# Side-chain replacements in an antibody against a plant ACT-like domain

The target, a plant bHLH transcription factor ACT-like domain-containing protein from Pentapetalae: MASKLQKRMTLRRKLHVLKTLTNSKSEVKVEKVGEEFLVRVTCKKGQDVLVSILEAFEEMGLNVLQARVSCNYFLNIEAIVKAQDQGIDVREITQAVHKAIGKQDGEGTQIL

The starting antibody Fv: VH: QVQLVQSGAEVKKPGSSVKVSCKASGYTSTYYPMHWVRQAPGQGLEWMGWINIEKGITQYNEKFKGRVTITADKSTSTAYMELSSLRSEDTAVYYCARFGNRESYWGQGTTVTVSS VL: DIQMTQSPSSLSASVGDRVTITCKASQNIYIYVAWYQQKPGKAPKSLISSASRLNSGVPSRFSGSGSGTDFTLTISSLQPEDFATYFCQQYFNSPTTFGQGTKVEIK

Structure prediction before any mutation:
Amino acid sequence: MASKLQKRMTLRRKLHVLKTLTNSKSEVKVEKVGEEFLVRVTCKKGQDVLVSILEAFEEMGLNVLQARVSCNYFLNIEAIVKAQDQGIDVREITQAVHKAIGKQDGEGTQIL
Amino acid sequence: QVQLVQSGAEVKKPGSSVKVSCKASGYTSTYYPMHWVRQAPGQGLEWMGWINIEKGITQYNEKFKGRVTITADKSTSTAYMELSSLRSEDTAVYYCARFGNRESYWGQGTTVTVSS
Amino acid sequence: DIQMTQSPSSLSASVGDRVTITCKASQNIYIYVAWYQQKPGKAPKSLISSASRLNSGVPSRFSGSGSGTDFTLTISSLQPEDFATYFCQQYFNSPTTFGQGTKVEIK
């Protein structure tokens, strides 16, 4: 099953997935473009990972302007979001998205 | 649940200042600022400014810049709005509010009457 | 600043009527509109967020629709407690701005 799906990946996505696997973690990239944030996420597929990320945006007062989501070998999200006058920065968004992914994976909650 | 409780009504003379408080309880989010909005009798809602209580960052409506000062006390989760050089046209109900993507919460309002 | 233009400014209606209030934004605000109900002497009450999300405890006769610049609040069957003033609000850009209000009166 997994090997057949890998044949359908583009070269660029294949290189991105390999980088993510090398780190054993999700990849989250956030950049500020003018008054907007470009949020790129690649992570393991999970039943409610997308929902958790969208809930994190909502809790942060981030308005989603555009979103592109694909679920091939991994969950890939590219979103453009805009803060409602809250002084949110790139580091805060990055941290919140990682936390949202960790909730679904259980990684943060299983370490005592 | 968020609850916003404001200080009581005030009667002021022209040229004086007023400081209205807004105490938040159940307030857990550091990302949503506290807004101040006023409403003159029979008029619409007018945004005055906001403060992020945790960061102390503010933004003011240009109309009020120089007359309005918004501050906060993190330890009591209380925001303050001070309006100086009061005029009769500043007679209004002043609200604090928290605007969220899901729900908005409003204080009960503080009536400020400016009369000689 | 993004201007929000409501229409009508007032309307008269009977219990059971379908009421439609519109709000137009001066630029694209996607779905970032809220609707409020306000009764005399009271703070505004939140009805709708994100153009169409019905807030907790709000009766299902209220609904919102629209995206971009044109937004609508609908009351499917007006009740006695619905006679009030209604406001739209954009929260896409700072400063947040409000429509001028629509007063819904008993016929």

The site on the target combines an acidic helical stretch (E55, E58 and E59), a strand running from L62 through N63 and V64 to L65, and a loop from Q84 to I88, flanked by K82 and E92. In the starting design, the heavy chain covers the helix and much of the loop, while the light chain lies mainly against the strand and K82. Residues are numbered sequentially along each chain, not by an antibody convention.

All structures and effects described here are predictions, and none rests on a measurement.

## Contacts around target K82 and D85

Step 1 makes the replacement light-chain N93->D in CDR-L3, where the asparagine forms a hydrogen bond with target K82. Predicted affinity is about the same, and the starting sequence remains the working design, the best so far and the basis for the next step. The aspartate lies against K82 and forms a salt bridge with it, but also sits near target E35. Repulsion between the acids may cancel the benefit of the ion pair.

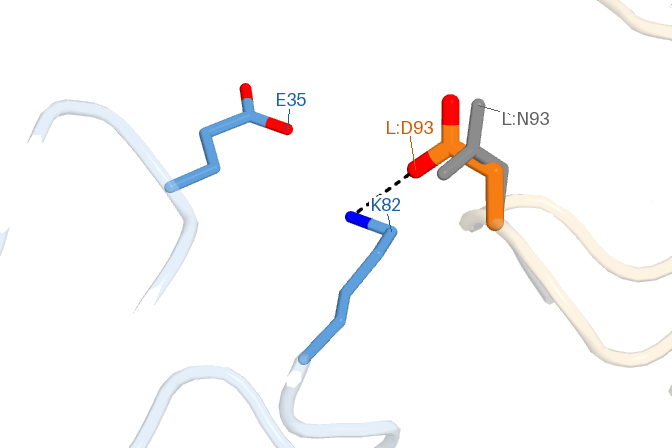
Light-chain N93->D, with the old side chain in gray, the new one in orange, and target E35 and K82 in blue. In every panel, a dashed line is a polar contact in that particular model; the discussion ignores those that don't recur across predictions.

Step 2 tries heavy-chain P33->T in CDR-H1, at a proline that only grazes target D85. Predicted affinity hardly moves, so proline stays. Threonine rests more fully against D85, but neighboring heavy-chain Y32 loses its hydrogen bond to the target E58 backbone and its packing against E59 and G61. The gain on the loop seems to be offset beside the helix.

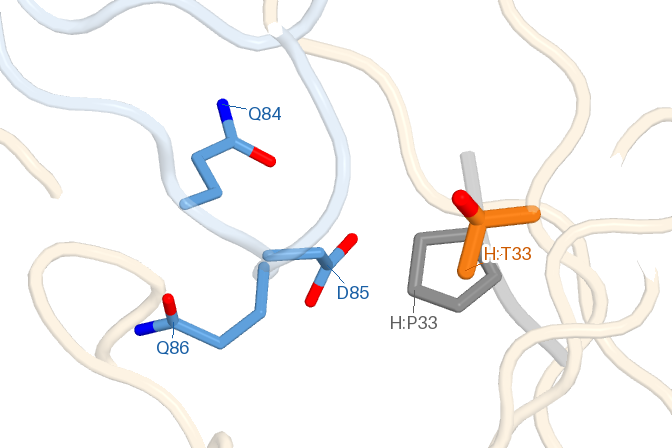
Heavy-chain P33->T beside target Q84, D85 and Q86.

Step 3 introduces light-chain F92->Q in CDR-L3, where the phenyl ring rests on target L65 and K82. Predicted affinity is much higher, and Q92 enters the working design. The glutamine gives up that packing and forms a hydrogen bond with target N63. An amide can both donate and accept hydrogen bonds, which probably suits this partly polar surface better than a hydrophobic ring does.

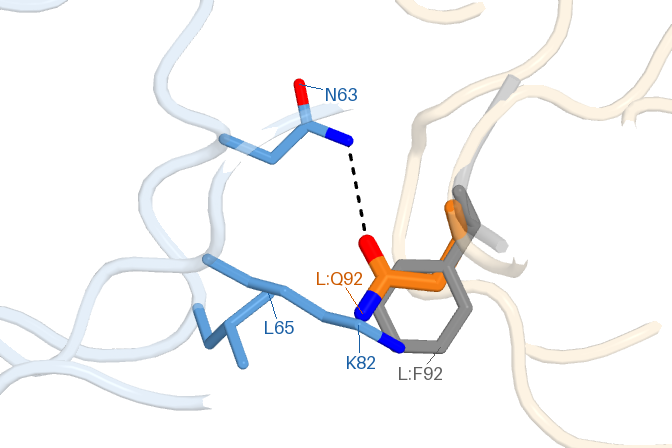
Light-chain F92->Q with target N63, L65 and K82.

## Tyrosines along the target's strand and helices

Step 4 makes light-chain Y30->L in CDR-L1, at a tyrosine lying against target L65. Predicted affinity is lower, and the replacement is dropped. Leucine still packs against L65, so the contacts alone do not explain the loss. The broad ring may simply cover that side chain better.

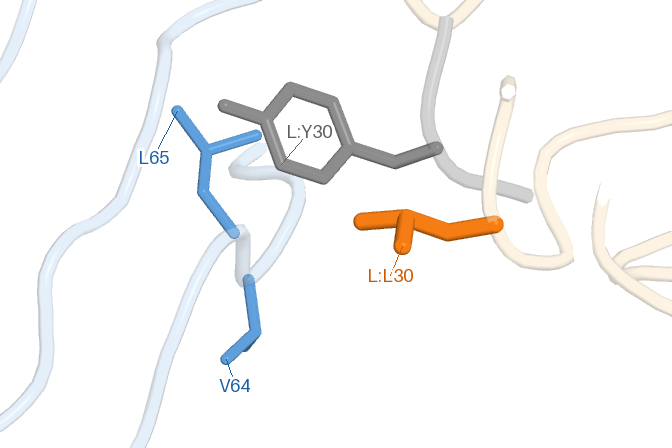
Light-chain Y30->L near target V64 and L65.

Step 5 changes the same contact with target L65 through light-chain Y30->N. The result is lower predicted affinity, so tyrosine is kept. Asparagine scarcely reaches L65. Light-chain Q92 now packs there and loses its bond to target N63, while light-chain Y91 leaves target Q84 and heavy-chain N52 gains a bond to target D85. Together, the leucine and asparagine results suggest that this position benefits from a large aromatic surface.

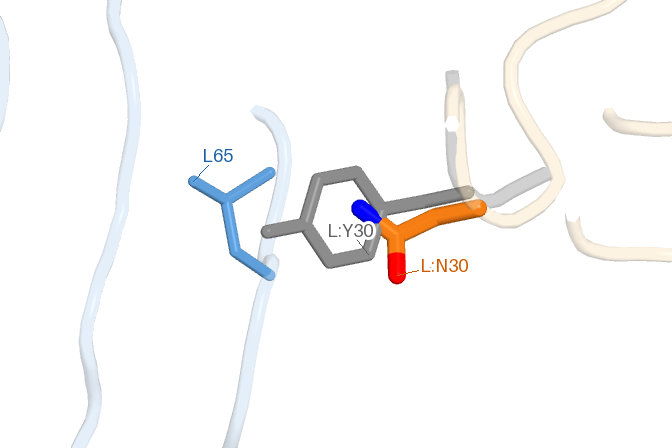
Light-chain Y30->N next to target L65.

Step 6 combines heavy-chain Y31->L + heavy-chain H35->Y + light-chain Y91->W + light-chain N93->D. Beforehand, Y31 covers target M60, I88 and E92, and H35 touches target D85. Y91 packs against target N63 and Q84 and binds N63 through its backbone, while N93 bonds to target K82.

Predicted affinity is lower, and none of these replacements is kept. Of its predecessor's partners, L31 retains only M60, and Y35 trades D85 for a faint contact with Q84. W91 keeps the backbone bond and the Q84 contact, and D93 forms a salt bridge with K82. Reduced packing at heavy-chain position 31 is a plausible cause, but the combination does not isolate it.

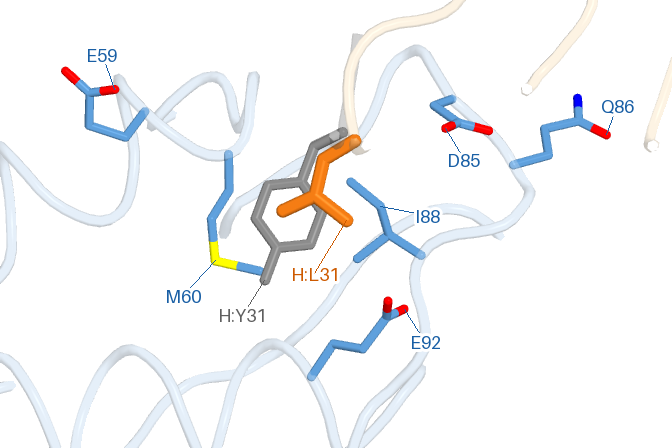
Heavy-chain Y31->L with target residues including M60, I88 and E92.

Step 7 tests light-chain Y32->L in CDR-L1. This tyrosine lies against target N63 and V64 and forms a hydrogen bond with the V64 backbone. Predicted affinity is far lower, leaving the working design unchanged. The variant cannot be placed reliably on the target, so its contacts are unknown. Leucine lacks both the ring and the hydroxyl, and either loss could matter.

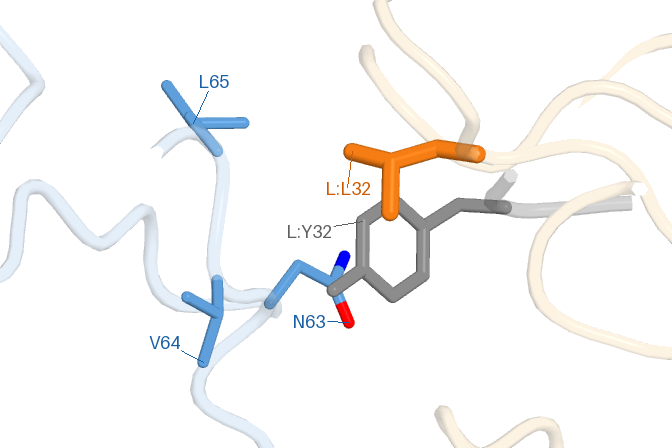
Light-chain Y32->L at target N63, V64 and L65.

## From the target's Q84 loop to its strand

Step 8 makes light-chain T96->A in CDR-L3, where threonine just brushes target D85. Predicted affinity is essentially unchanged, and threonine stays. Alanine has no persistent target contact, although heavy-chain N52 gains a hydrogen bond to D85. The threonine's marginal contact apparently contributes little.

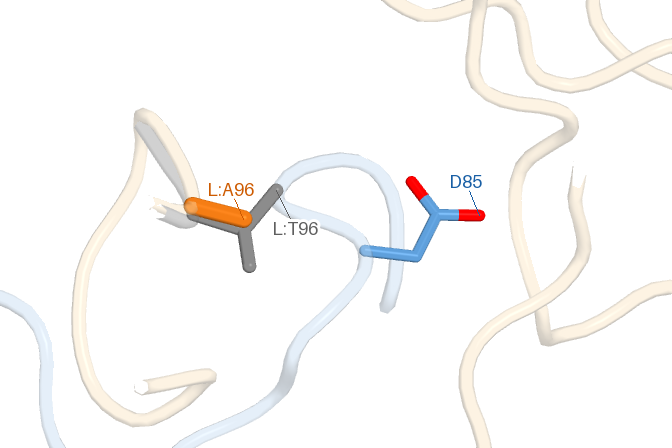
Light-chain T96->A near target D85.

Step 9 tries heavy-chain F99->Y in CDR-H3, at a ring in only glancing contact with target Q84. With predicted affinity about level, the replacement is not adopted. Tyrosine makes no lasting contact with the target, so its added hydroxyl presumably finds no partner there.

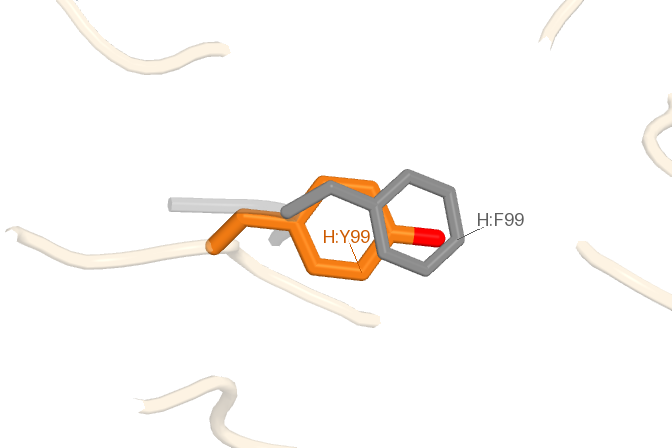
Heavy-chain F99->Y, with no target residue close enough to be drawn.

Step 10 introduces light-chain Y32->N, at the tyrosine that covers target N63 and V64 and bonds to the V64 backbone. Predicted affinity is much lower, and tyrosine is retained. As with leucine, no dependable bound arrangement emerges. Since neither a hydrophobic nor a small polar side chain substitutes, the position probably needs tyrosine's combination of reach, flat surface and hydrogen bonding.

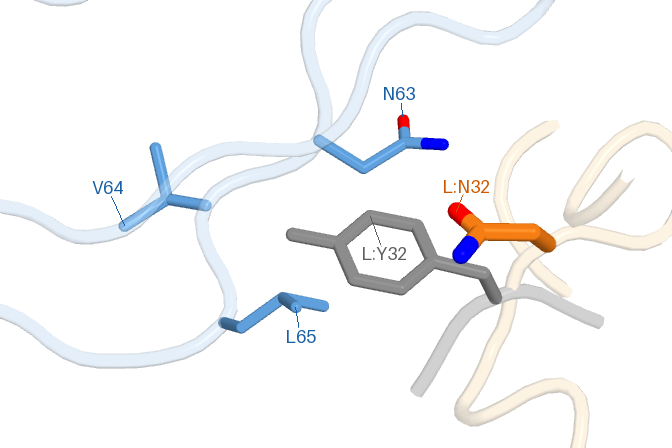
Light-chain Y32->N at target N63, V64 and L65.

Step 11 makes light-chain T96->Y, at the threonine that lightly touches target D85. Predicted affinity is higher, and Y96 joins the working design. The tyrosine itself only skims target Q84, but its surroundings change. Heavy-chain P33 now packs against Q84, heavy-chain H35 bonds to it, and heavy-chain N52 bonds to D85. In exchange, heavy-chain N101 and light-chain Y91 release Q84, and heavy-chain Y32 loses a bond to the target G61 backbone. Because alanine makes no difference here, the benefit may come from added bulk that reseats the target loop between the chains.

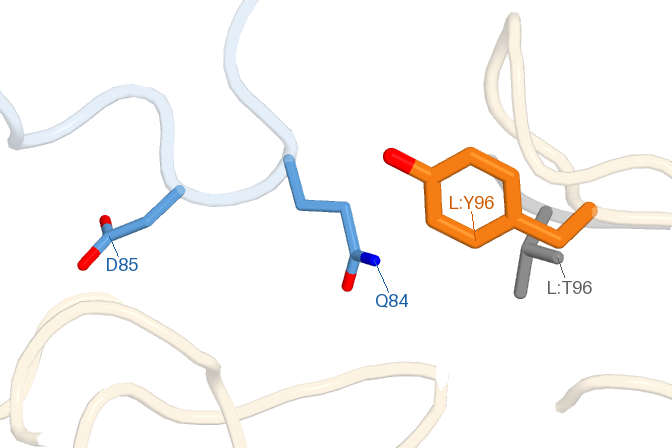
Light-chain T96->Y beside target Q84 and D85.

## The target's helix-to-strand junction and the adjoining CDR-L3

Step 12 tests heavy-chain N101->I in CDR-H3. The asparagine touches target E58 and forms hydrogen bonds with target N63 and the L62 backbone. Predicted affinity is lower, so the working design keeps asparagine. Isoleucine still touches E58 but cannot make those side-chain bonds. Among other shifts, heavy-chain S29 loses its bond to the target E59 backbone. In this setting, isoleucine seems to gain too little packing to repay the lost polar contacts.

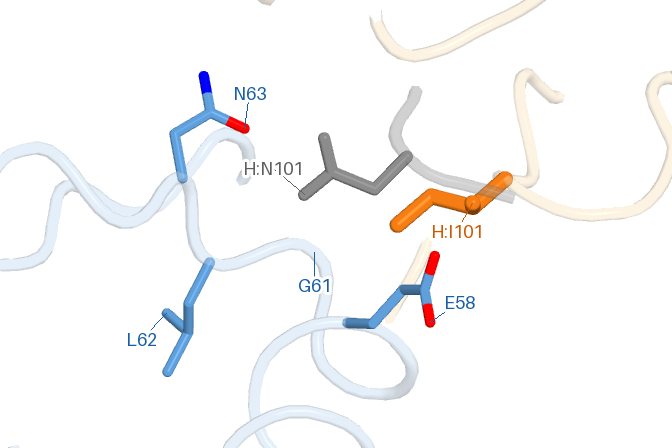
Heavy-chain N101->I with target E58, G61, L62 and N63.

Step 13 combines heavy-chain Y32->F + heavy-chain I57->L + light-chain Q92->F + light-chain Y96->T. This Y32 bonds to the target E58 backbone and packs against E58, E59 and G61. Q92 bonds to target N63 and, through its backbone, to K82. I57 and Y96 lightly touch target G87 and Q84, respectively.

Predicted affinity is far lower, and the set is discarded. F32 loses the E58 bond, L57 remains marginal, F92 trades its bonds for packing on target L65 and K82, and T96 makes no stable contact. Heavy-chain P33 and H35 also let go of Q84. The light-chain replacements undo the gains of steps 3 and 11 and probably explain much of the loss, though the individual shares are unknown.

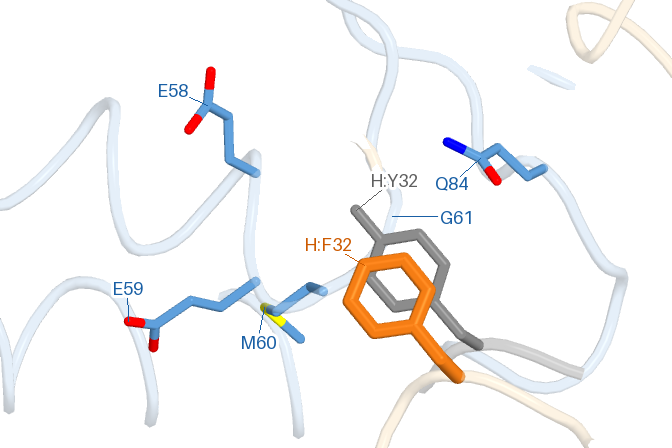
Heavy-chain Y32->F with target E58, E59, M60, G61 and Q84.

Step 14 combines heavy-chain Y32->M + heavy-chain N101->I + light-chain Y91->H + light-chain N93->D. This Y32 starts against target E58, E59 and G61, while N101 touches E58 and bonds to target L62 and N63. Y91 meets N63 through packing and a backbone bond, and N93 bonds to target K82.

Predicted affinity is higher, and all four replacements pass into the working design. M32 has no consistent target contact, whereas I101 now lies against E58, G61 and L62. H91 preserves the backbone bond to N63, and D93 pairs with K82, still close to target E35. Heavy-chain P33 moves from target Q84 to D85, and heavy-chain H35 and F99 lose bonds to Q84.

Alone, I101 lowers predicted affinity and D93 leaves it level, so context appears to matter. Removing the tyrosines may let isoleucine settle more fully against the target, but no single replacement can be credited.

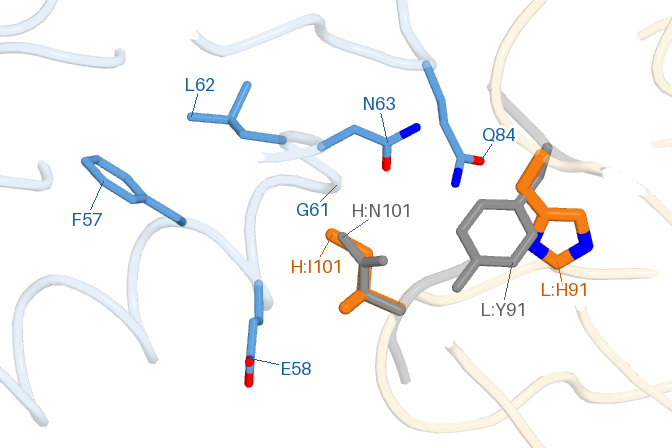
Heavy-chain N101->I + light-chain Y91->H with target F57, E58, G61, L62, N63 and Q84.

Step 15 combines heavy-chain I101->N + light-chain H91->Y + light-chain Q92->F + light-chain Y96->T. I101 covers target E58, G61 and L62, and the H91 backbone bonds to target N63. Q92 bonds to target N63 and K82, and Y96 by now bonds to the target Q84 backbone.

Predicted affinity is much lower, and the working design stands. N101 bonds to the L62 backbone and to Q84, and Y91 adds packing on Q84. However, F92 and T96 lack their predecessors' hydrogen bonds, and heavy-chain N52 loses its hold on target D85. The reversions shared with step 13 again point to light-chain positions 92 and 96, without separating their effects.

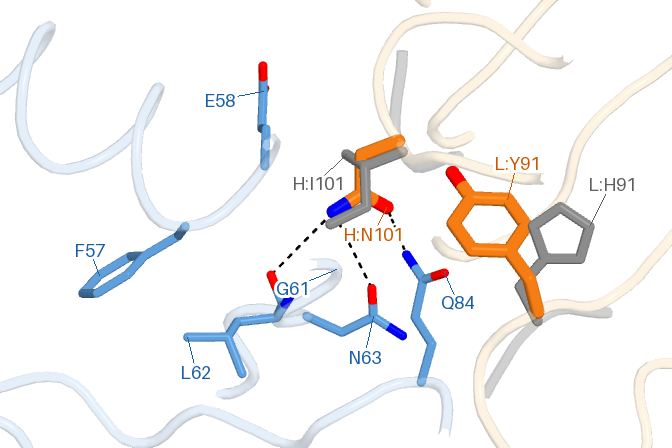
Heavy-chain I101->N + light-chain H91->Y with target F57, E58, G61, L62, N63 and Q84.

## The whole interface

The best design is that of step 14, whose predicted affinity is much higher than the starting design's. It carries heavy-chain Y32->M + N101->I and light-chain Y91->H + F92->Q + N93->D + T96->Y.

Its sequence: VH: QVQLVQSGAEVKKPGSSVKVSCKASGYTSTYMPMHWVRQAPGQGLEWMGWINIEKGITQYNEKFKGRVTITADKSTSTAYMELSSLRSEDTAVYYCARFGIRESYWGQGTTVTVSS VL: DIQMTQSPSSLSASVGDRVTITCKASQNIYIYVAWYQQKPGKAPKSLISSASRLNSGVPSRFSGSGSGTDFTLTISSLQPEDFATYFCQQHQDSPYTFGQGTKVEIK

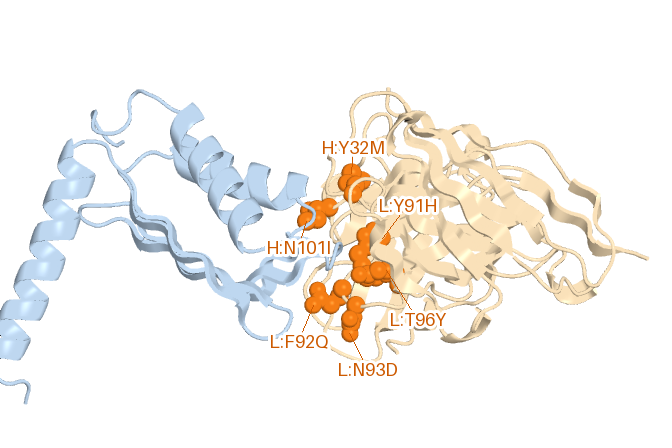
The final complex, with the target in pale blue, the binder in pale orange and the side chains that differ from the start as orange spheres.

Along the target's strand, the predictions favor tyrosine at light-chain position 30, over L65, and especially at light-chain position 32, over N63 and V64. Leucine and asparagine are disfavored at both. Light-chain position 92 does much better with glutamine, which bonds to target N63, than with phenylalanine. Beside the target's Q84 loop, light-chain position 96 favors a bulky tyrosine over a small residue. An acid at light-chain position 93 brings no clear gain alone, perhaps because target E35 lies near K82.

In the modelled heavy chain, Y31 covers target M60, I88 and E92, while P33, W50 and N52 gather around target D85. Positive side chains meet the target's acids: heavy-chain K55 pairs with E92, and heavy-chain R102 and light-chain R53 pair with E58, although no step tests these salt bridges. At heavy-chain position 101, the predictions favor hydrogen-bonding asparagine over a lone change to isoleucine, and favor isoleucine only together with the other replacements of step 14.